Recognition of a Streptomyces DUF4333 protein by an antibody Fv

A surface that mixes hydrocarbon with polar and acidic groups poses a double problem: a binder gains by covering the hydrocarbon, but must replace the water it strips from everything else. The target here, a DUF4333 domain-containing protein from Streptomyces, presents such a surface, with nonpolar side chains on helices and strands beside loops bearing proline, threonine and aspartate.

Target sequence: MPKSFSSLASWSLAAAAAAALLVGCSSEAKLAKDEVANSVAEKLAAQTGQPKPDVTCPEDLAGKVGTSLRCKLTATDGTSFGVTVKVTSVEGSTIHYDIKVDETAS

Starting Fv: VH: QVQLVQSGAEVKKPGASVKVSCKASGYNFTLFFMHWVRQAPGQGLEWMGRIIFGSGDTKYAPRLQDRVTMTRDTSTSTVYMELSSLRSEDTAVYYCARAGWVGIDYWGQGTTVTVSS VL: DVVMTQSPLSLPVTLGQPASISCKSSQSLVTDTGHNHLNWFQQRPGQSPRRLIYWASNRDSGVPDRFSGSGSGTDFTLKISRVEAEDVGVYYCMQRRHRPHTFGQGTRLEIK

This is the structural model for those sequences.
Amino acid sequence: MPKSFSSLASWSLAAAAAAALLVGCSSEAKLAKDEVANSVAEKLAAQTGQPKPDVTCPEDLAGKVGTSLRCKLTATDGTSFGVTVKVTSVEGSTIHYDIKVDETAS
Amino acid sequence: QVQLVQSGAEVKKPGASVKVSCKASGYNFTLFFMHWVRQAPGQGLEWMGRIIFGSGDTKYAPRLQDRVTMTRDTSTSTVYMELSSLRSEDTAVYYCARAGWVGIDYWGQGTTVTVSS
Amino acid sequence: DVVMTQSPLSLPVTLGQPASISCKSSQSLVTDTGHNHLNWFQQRPGQSPRRLIYWASNRDSGVPDRFSGSGSGTDFTLKISRVEAEDVGVYYCMQRRHRPHTFGQGTRLEIK
């Protein structure tokens, strides 16, 4: 895995988030990709005191513990960072997840 | 709150180098970029480059990239900009400027560098 | 390099009257997400620049609501609805879509 998190220092924003839930026909909870992207952006804004960054996610976040999703944060000058979103628990229709931003730009 | 405090004014001769420091405080500096922008007397602003404080990654303006070096010291929360082979047209106020997700939001007080023979 | 052209370069305004500053980019500043990577800065006499507007139209925290930004693509405008004495200074647009990042020449706003 050449693109995994660097274990070096320090820009690790581990944030718990609970987000609005979409329940599919298969009875698996999930969160729409645009809602995941917005939740990530809101968390990053809150943690830094900055306006919300541009975040895009490639697909919906399935409400299954251990599910991981790679989103993209675009910062100043067009530099991009990977963002890992990982489901930590599902309580009824509410999905909880952690957010971790890559230390190195991609 | 957020402070960017730059080193004092410099007077240099052509051909010398200058190294300007910018000490950051009042925020989590590893989450931000540091840009350097200069302003010649009576002129507008020129972007010189930026360093990602956390990783040390740099990008420089192409017309300066063979003369400019940006570094950081994470233990002192300080960024440095070094400009070599100075010319009279390098006379300017040099600003460090913090950038978050949507661009530059805070500027240092500026450091005047005067290059004269 | 992307050329940013401001007009006017000198803008004398009567207190309480509106002011408008144009900024034109030689290349589009919109990204795939629809945001325009165009910021506006104010530099008061003897001071460092201060951000007013990000993404062409978003007013920064603590900036009075008499300031507004608009435009998309290559054409952008900063407006001050009622100029106050404290608004004296030089206004710069800056693009950050393309490297190197570039500024307009500046617009000097003065009270006449």
């Amino acid at each position: 895995m050449p693109k995994s998190f660097s274990s070096l220092a320090s820009w690790s924003l581990a944030a718990a988030a609970a987000a609005a839930l979409l329940v599919g026909c298969s009875s698996e909870a999930k969160l729409a990709k645009d809602e995941v992207a917005n939740s990530v952006a809101e968390k990053l804004a809150a943690q830094t005191g900055q306006p919300k960054p541009d975040v895009t996610c490639p697909e919906d976040l399935a409400g299954k513990v251990g599910t991981s999703l790679r989103c993209k944060l675009t910062a100043t000058d067009g530099t991009s960072f990977g963002v890992t979103v990982k489901v930590t628990s599902v309580e009824g229709s509410t999905i909880h997840y952690d957010i971790k931003v890559d230390e190195t730009a991609s | 709150q957020v402070q960017l405090v730059q080193s004092g004014a410099e007077v240099k001769k052509p051909g010398a180098s200058v190294k300007v420091s910018c000490k950051a405080s009042g925020y989590n500096f590893t989450l931000f970029f540091m840009h350097w922008v200069r302003q010649a007397p009576g002129q507008g602003l020129e972007w010189m480059g930026r360093i990602i404080f956390g990783s040390g990654d740099t990008k420089y303006a192409p017309r300066l990239q063979d003369r400019v070096t940006m570094t950081r010291d994470t233990s002192t929360s300080t960024v440095y900009m070094e400009l070599s082979s100075l010319r009279s047209e390098d006379t300017a106020v040099y600003y460090c400027a913090r950038a978050g997700w949507v661009g530059i939001d805070y500027w240092g007080q500026g450091t005047t560098v005067t290059v004269s023979s | 390099d992307v050329v940013m052209t401001q007009s006017p370069l000198s803008l004398p305004v009567t207190l309480g009257q509106p002011a408008s500053i144009s900024c034109k980019s030689s290349q589009s500043l919109v990204t795939d997400t629809g945001h325009n990577h165009l910021n506006w800065f104010q530099q008061r006499p003897g001071q460092s620049p201060r951000r007013l507007i990000y993404w062409a139209s978003n007013r920064d925290s603590g900036v009075p609501d008499r300031f507004s930004g608009s435009g998309s693509g290559t054409d952008f405008t900063l407006k001050i609805s009622r100029v106050e004495a404290e608004d004296v200074g030089v206004y710069y647009c800056m693009q950050r879509r393309h490297r190197p990042h570039t500024f307009g020449q500046g617009t000097r706003l003065e009270i006449k």

Antibody residues are marked HC or LC for the heavy or light chain, and unmarked residues belong to the target. Numbering is sequential along each chain. All structures and binding outcomes here come from computational prediction and have not been measured. Each trial modifies the baseline, the best design so far, and is compared with it.

The first trial combines HC G103P, at a glycine that grazes Thr76, with LC Y54R, at a framework tyrosine resting on Pro51. The pair is expected to reduce affinity sharply, and no reliable bound structure emerges. Proline may distort the third heavy-chain loop, or arginine may cover Pro51 poorly, but the effects cannot be separated.

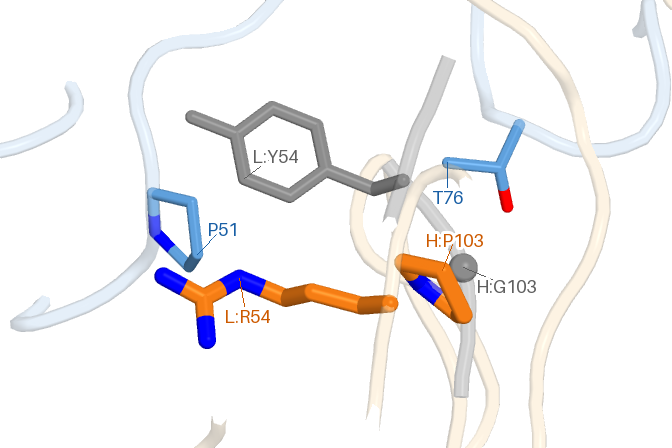
LC Y54R and HC G103P beside target Pro51 and Thr76, with old side chains gray, new ones orange and target residues blue. Throughout, dashed lines are the polar contacts of just the one model drawn; the text goes by what most predictions agree on, which may be fewer bonds.

The second trial pairs HC L31F with HC F33A. The leucine touches Thr48, while the phenylalanine spans Ala75, Thr76, Thr79 and Phe81. Reduced affinity is expected, and the new contacts are uncertain. Losing a broad aromatic contact is a plausible cost, though added bulk at HC position 31 may contribute.

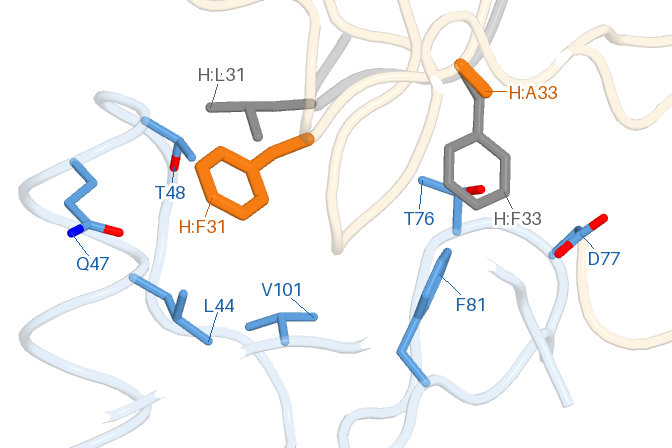
HC L31F and HC F33A near target Thr48, Thr76 and Phe81.

In the third trial, HC F33W enlarges that same phenylalanine, and HC W101P replaces a tryptophan that contacts Trp11, Thr48, Gln50, Pro53 and Leu73 and hydrogen-bonds to Thr48. Together they are expected to reduce affinity. The binding geometry is unresolved, but proline could hardly cover the surface that an indole does.

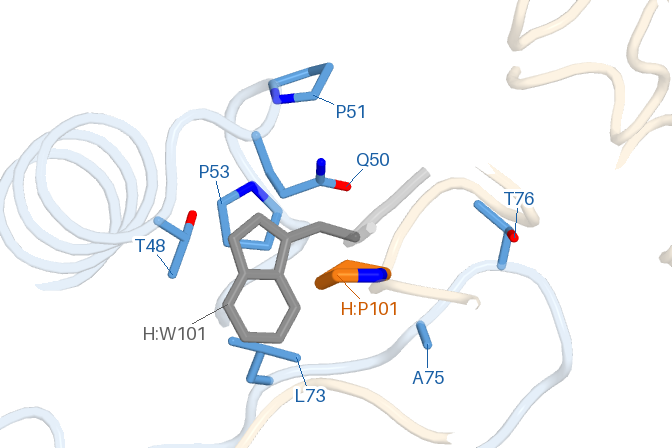
HC W101P among target Thr48, Gln50, Pro53 and Leu73.

The fourth trial makes HC A99I, where alanine meets Thr76, and LC Y54G, which removes the ring on Pro51. A large reduction in affinity is expected. With no dependable complex to inspect, crowding by isoleucine and loss of the tyrosine contact both remain possible causes.

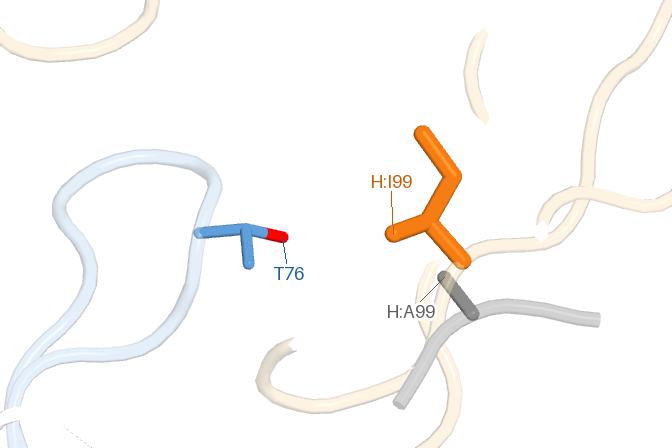
HC A99I beside target Thr76.

HC S55F, the fifth trial, replaces a serine that just reaches Glu103. It is expected to reduce affinity. The ring cannot be placed with confidence, but a large nonpolar group is probably a poor neighbor for a carboxylate.

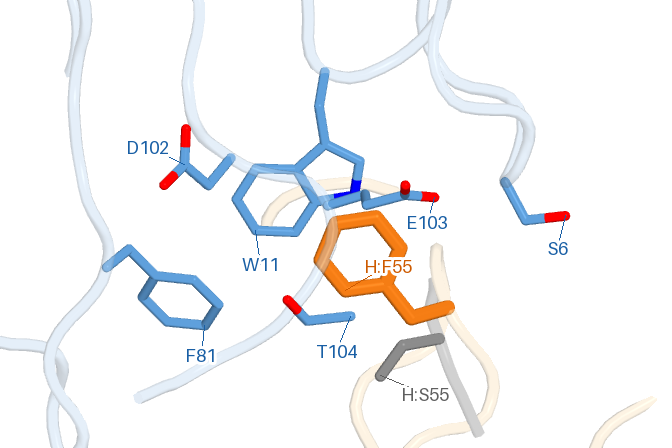
HC S55F near target Trp11, Phe81 and Glu103.

The sixth trial, HC G100E, alters a glycine in light contact with Gln50 and Thr76. Affinity is expected to fall, and the bound arrangement is unclear. Glutamate may bring bulk and charge into a space that accommodates neither.

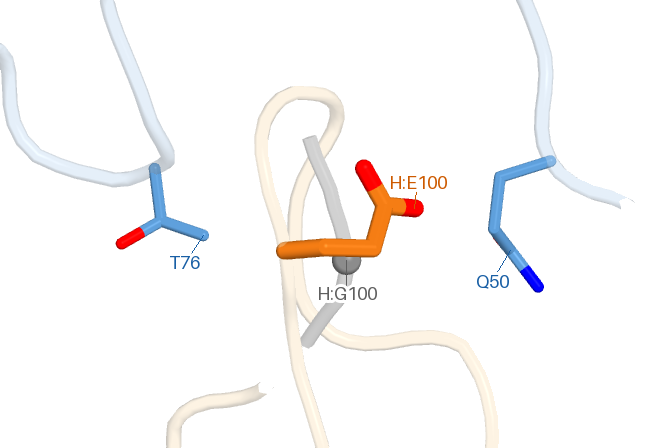
HC G100E with target Gln50 and Thr76.

The seventh trial introduces HC V102W at a valine lying against Pro51. The expected result is reduced affinity, without a trustworthy structure. Tryptophan may be too large here, and the starting Fv remains the baseline.

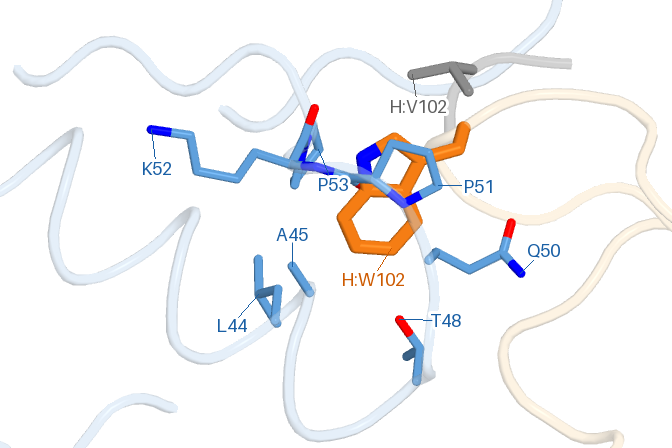
HC V102W laid onto the earlier design's pose, near target Gln50, Pro51 and Lys52.

In the eighth trial, HC W101F exchanges the indole that lies among Trp11, Thr48, Gln50, Pro53 and Leu73 for a smaller ring. This mutation is expected to enhance affinity and enters the baseline. Phenylalanine gives up Trp11 and the hydrogen bond to Thr48, but keeps the other packing and reaches Leu44. HC Phe32 gains contact with Thr48, while HC Phe33 leaves Ala75 and LC Arg99 loses its bond to the Asp77 backbone. A better nonpolar fit seems to outweigh the lost hydrogen bonds.

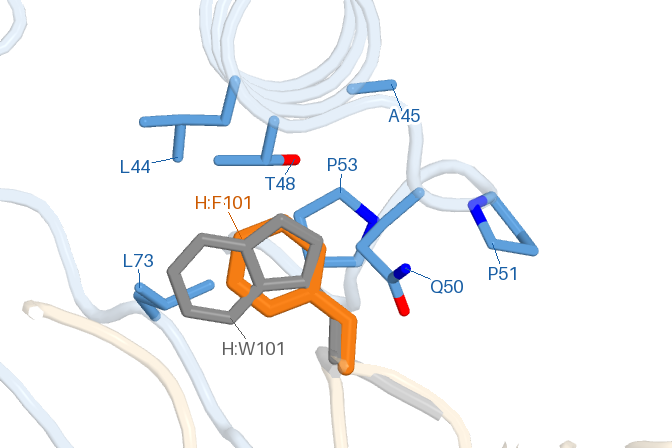
HC W101F among target Leu44, Thr48, Pro53 and Leu73.

The ninth trial, HC F101E, puts a carboxylate where that ring meets Leu44, Thr48, Gln50, Pro53 and Leu73. It is expected to reduce affinity greatly. No convincing complex is obtained, consistent with the cost of burying a charge among largely nonpolar groups.

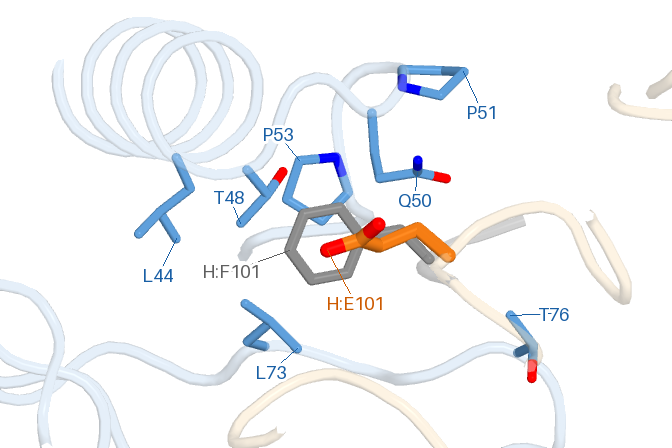
HC F101E near target Leu44, Pro53 and Leu73.

HC F33Y, in the tenth trial, adds a hydroxyl to the ring now touching Thr76, Thr79 and Phe81. Lower affinity is expected. Tyrosine retains Phe81 but trades both threonines for Ala75 and Asp77, suggesting that the hydroxyl pushes the ring into a less favorable position.

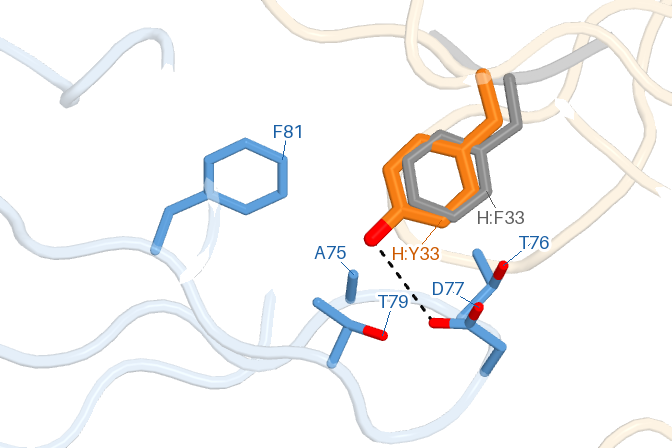
HC F33Y with target Ala75, Asp77, Thr79 and Phe81.

The eleventh trial makes HC G54Q at a glycine with no persistent target contact. Enhanced affinity is expected, so the mutation is carried forward. Glutamine only brushes Leu8 and Glu103. It may extend the edge of the interface, but such light contacts do not fully explain the result.

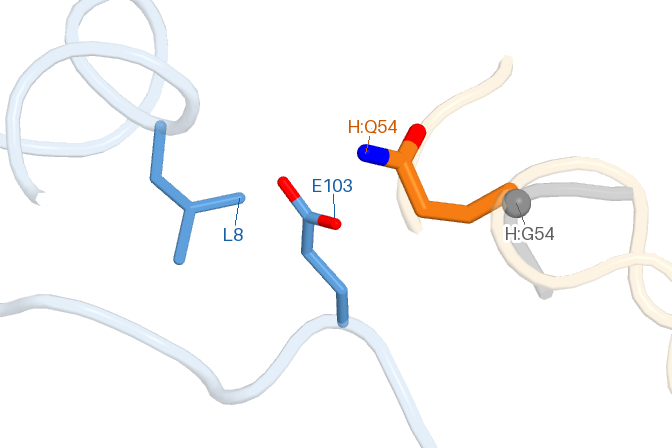
HC G54Q near target Leu8 and Glu103.

The twelfth trial combines HC F33Y, at the ring on Thr76, Thr79 and Phe81, with HC F101W, at the ring in the patch around Leu44 and Leu73. Affinity is expected to drop steeply, and no contacts can be assigned reliably. Each incoming residue has separately fared worse than phenylalanine, so their penalties probably accumulate.

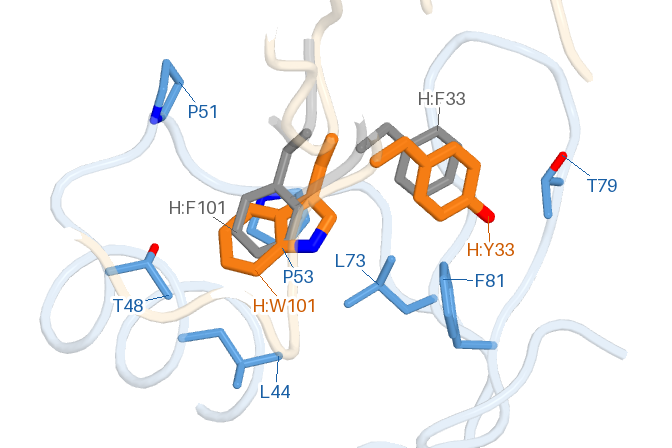
HC F101W and HC F33Y near target Leu44, Leu73, Thr79 and Phe81.

The thirteenth trial, HC N28S, changes an asparagine that has no steady partner on the target. Affinity is expected to be essentially unchanged, and the baseline stands. Serine also finds no lasting partner, which likely explains the indifference.

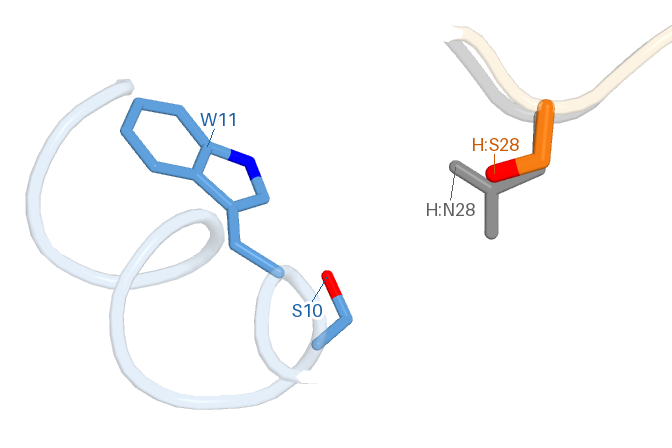
HC N28S with target Ser10 and Trp11.

The fourteenth trial joins HC F32Y, at a ring touching Thr48 and Gln50, with LC R96M, at an arginine lying against Thr76. The pair is expected to enhance affinity greatly, and both mutations enter the baseline. Tyrosine keeps only Gln50, while methionine covers Thr76 and Asp77. HC His35 now contacts and hydrogen-bonds to Asp77, and the HC Leu31 backbone bonds to Gln50. HC Leu31 leaves target Val101, and LC Arg99 loses its salt bridge to Asp77. A flexible, neutral side chain may let the Asp77 loop settle against the antibody, but neither mutation can be credited alone.

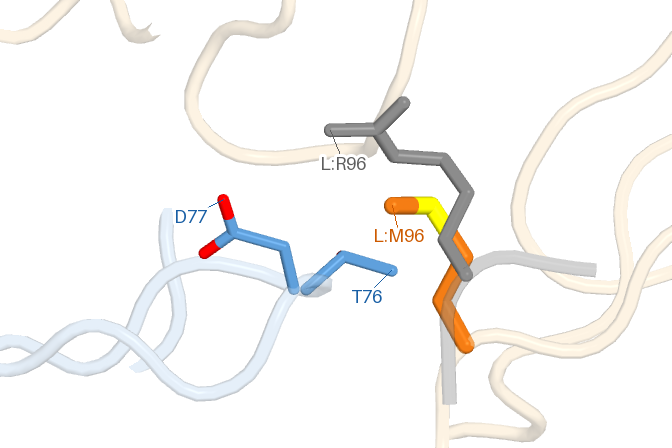
LC R96M beside target Thr76 and Asp77.

The fifteenth trial makes HC R50Q and LC W55Y. The arginine forms a salt bridge with Asp77 and a hydrogen bond with Thr79, and the tryptophan hydrogen-bonds to Thr76. Much lower affinity is expected. Glutamine holds Asp77 by a hydrogen bond alone, while tyrosine merely skims Lys52, Pro53 and Asp54. HC His35 releases Asp77, and HC Phe101 loses a backbone bond to Thr76. New bonds from LC Thr31 to Asp54 and between the LC Met96 and Asp77 backbones apparently cannot compensate.

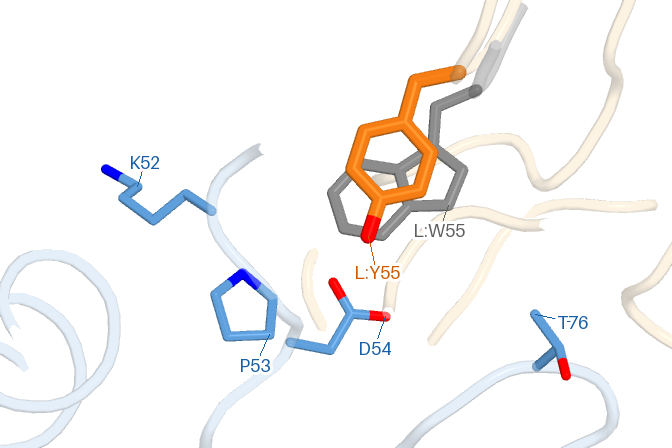
LC W55Y near target Lys52, Pro53, Asp54 and Thr76.

In the sixteenth trial, HC Y32L replaces the ring on Gln50, and HC R50L replaces the arginine holding Asp77 and Thr79. These mutations are expected to reduce affinity severely. HC Leu32 makes no stable contact, and HC Leu50 scarcely reaches Asp77. The HC Leu31 bond to Gln50 and the HC His35 contacts with Asp77 disappear, although LC Arg99 regains its salt bridge and HC Gln54 packs against Glu103. Depriving Asp77 of two polar partners is probably part of the cost.

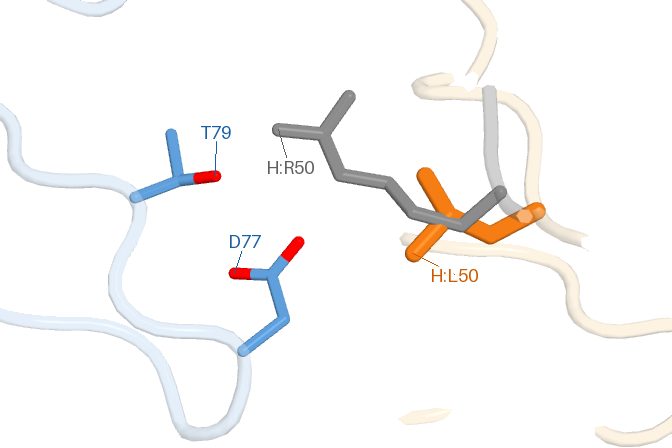
HC R50L beside target Asp77 and Thr79.

The seventeenth trial couples HC L31K, at a leucine now resting on Trp11, Leu73 and Phe81, with HC F101W, at the ring on Leu44, Thr48, Gln50, Pro53 and Leu73. A reduction in affinity is expected. Lysine keeps the backbone bond to Gln50 but abandons the hydrophobic cluster for Thr48. Tryptophan swaps Leu44 for Trp11 and adds hydrogen bonds to Thr48 and Gln50, while HC His35 loses its bond to Asp77. The added bonds seem not to repay the altered packing.

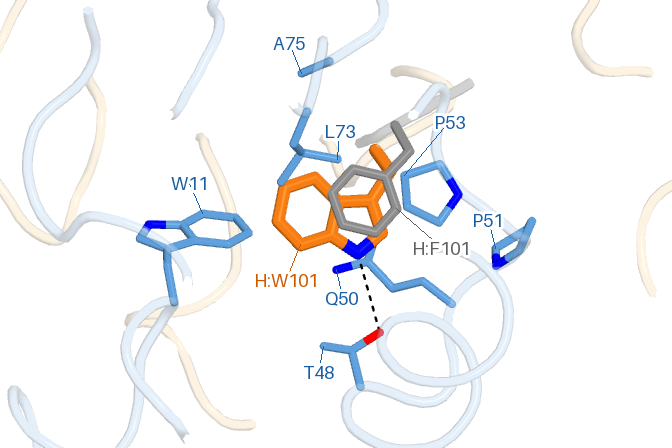
HC F101W among target Trp11, Thr48, Gln50 and Leu73.

The eighteenth trial, LC H101Y, replaces a histidine that lies against Asp77 and bonds to its backbone. The mutation is expected to reduce affinity. Tyrosine preserves both interactions, yet HC His35 loses its hold on Asp77, so the larger ring may act by disturbing a neighbor.

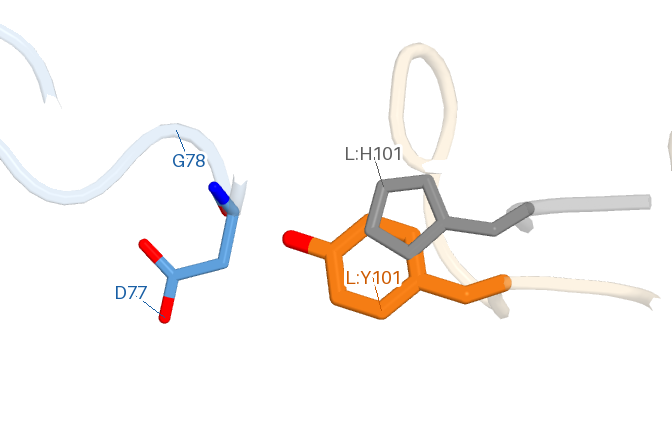
LC H101Y beside target Asp77 and Gly78.

The best design overall carries HC F32Y, HC G54Q, HC W101F and LC R96M. Its interface is predicted with confidence, and its expected affinity is far above that of the starting Fv.

Final Fv: VH: QVQLVQSGAEVKKPGASVKVSCKASGYNFTLYFMHWVRQAPGQGLEWMGRIIFQSGDTKYAPRLQDRVTMTRDTSTSTVYMELSSLRSEDTAVYYCARAGFVGIDYWGQGTTVTVSS VL: DVVMTQSPLSLPVTLGQPASISCKSSQSLVTDTGHNHLNWFQQRPGQSPRRLIYWASNRDSGVPDRFSGSGSGTDFTLKISRVEAEDVGVYYCMQMRHRPHTFGQGTRLEIK

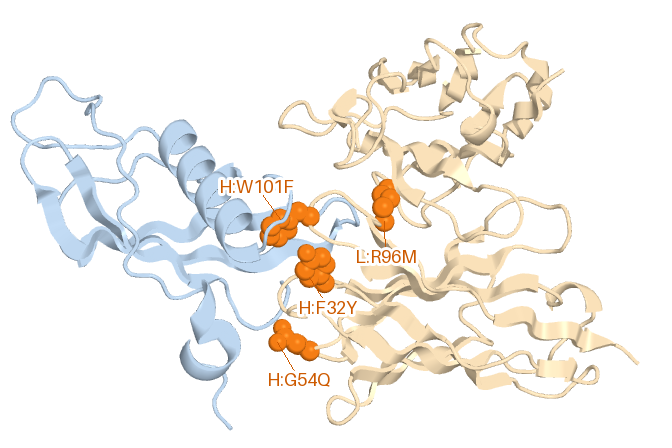
The final complex, with the target pale blue, the antibody pale orange and side chains that differ from the start as orange spheres.

On the nonpolar part of this target, the predictions favor closely fitted hydrophobic side chains: HC Phe101 against Leu44, Pro53 and Leu73, HC Leu31 against Trp11, Leu73 and Phe81, and HC Phe33 over Thr79 and Phe81. HC Val102 and LC Tyr54 cover Pro51, and glutamine is preferred to glycine at the peripheral HC position 54.

Around Thr76 and Asp77, they favor a polar network in which HC Arg50 supplies the countercharge and HC His35, LC His37, LC Trp55, LC Arg99 and LC His101 supply hydrogen bonds. Neutral LC Met96 is favored here in combination with HC Tyr32 on Gln50. The predictions weigh against glutamate at HC positions 100 and 101, large rings at HC positions 55 and 102, enlargement of HC Phe33 or HC Phe101, and changes that separate Asp77 from HC Arg50 or HC His35.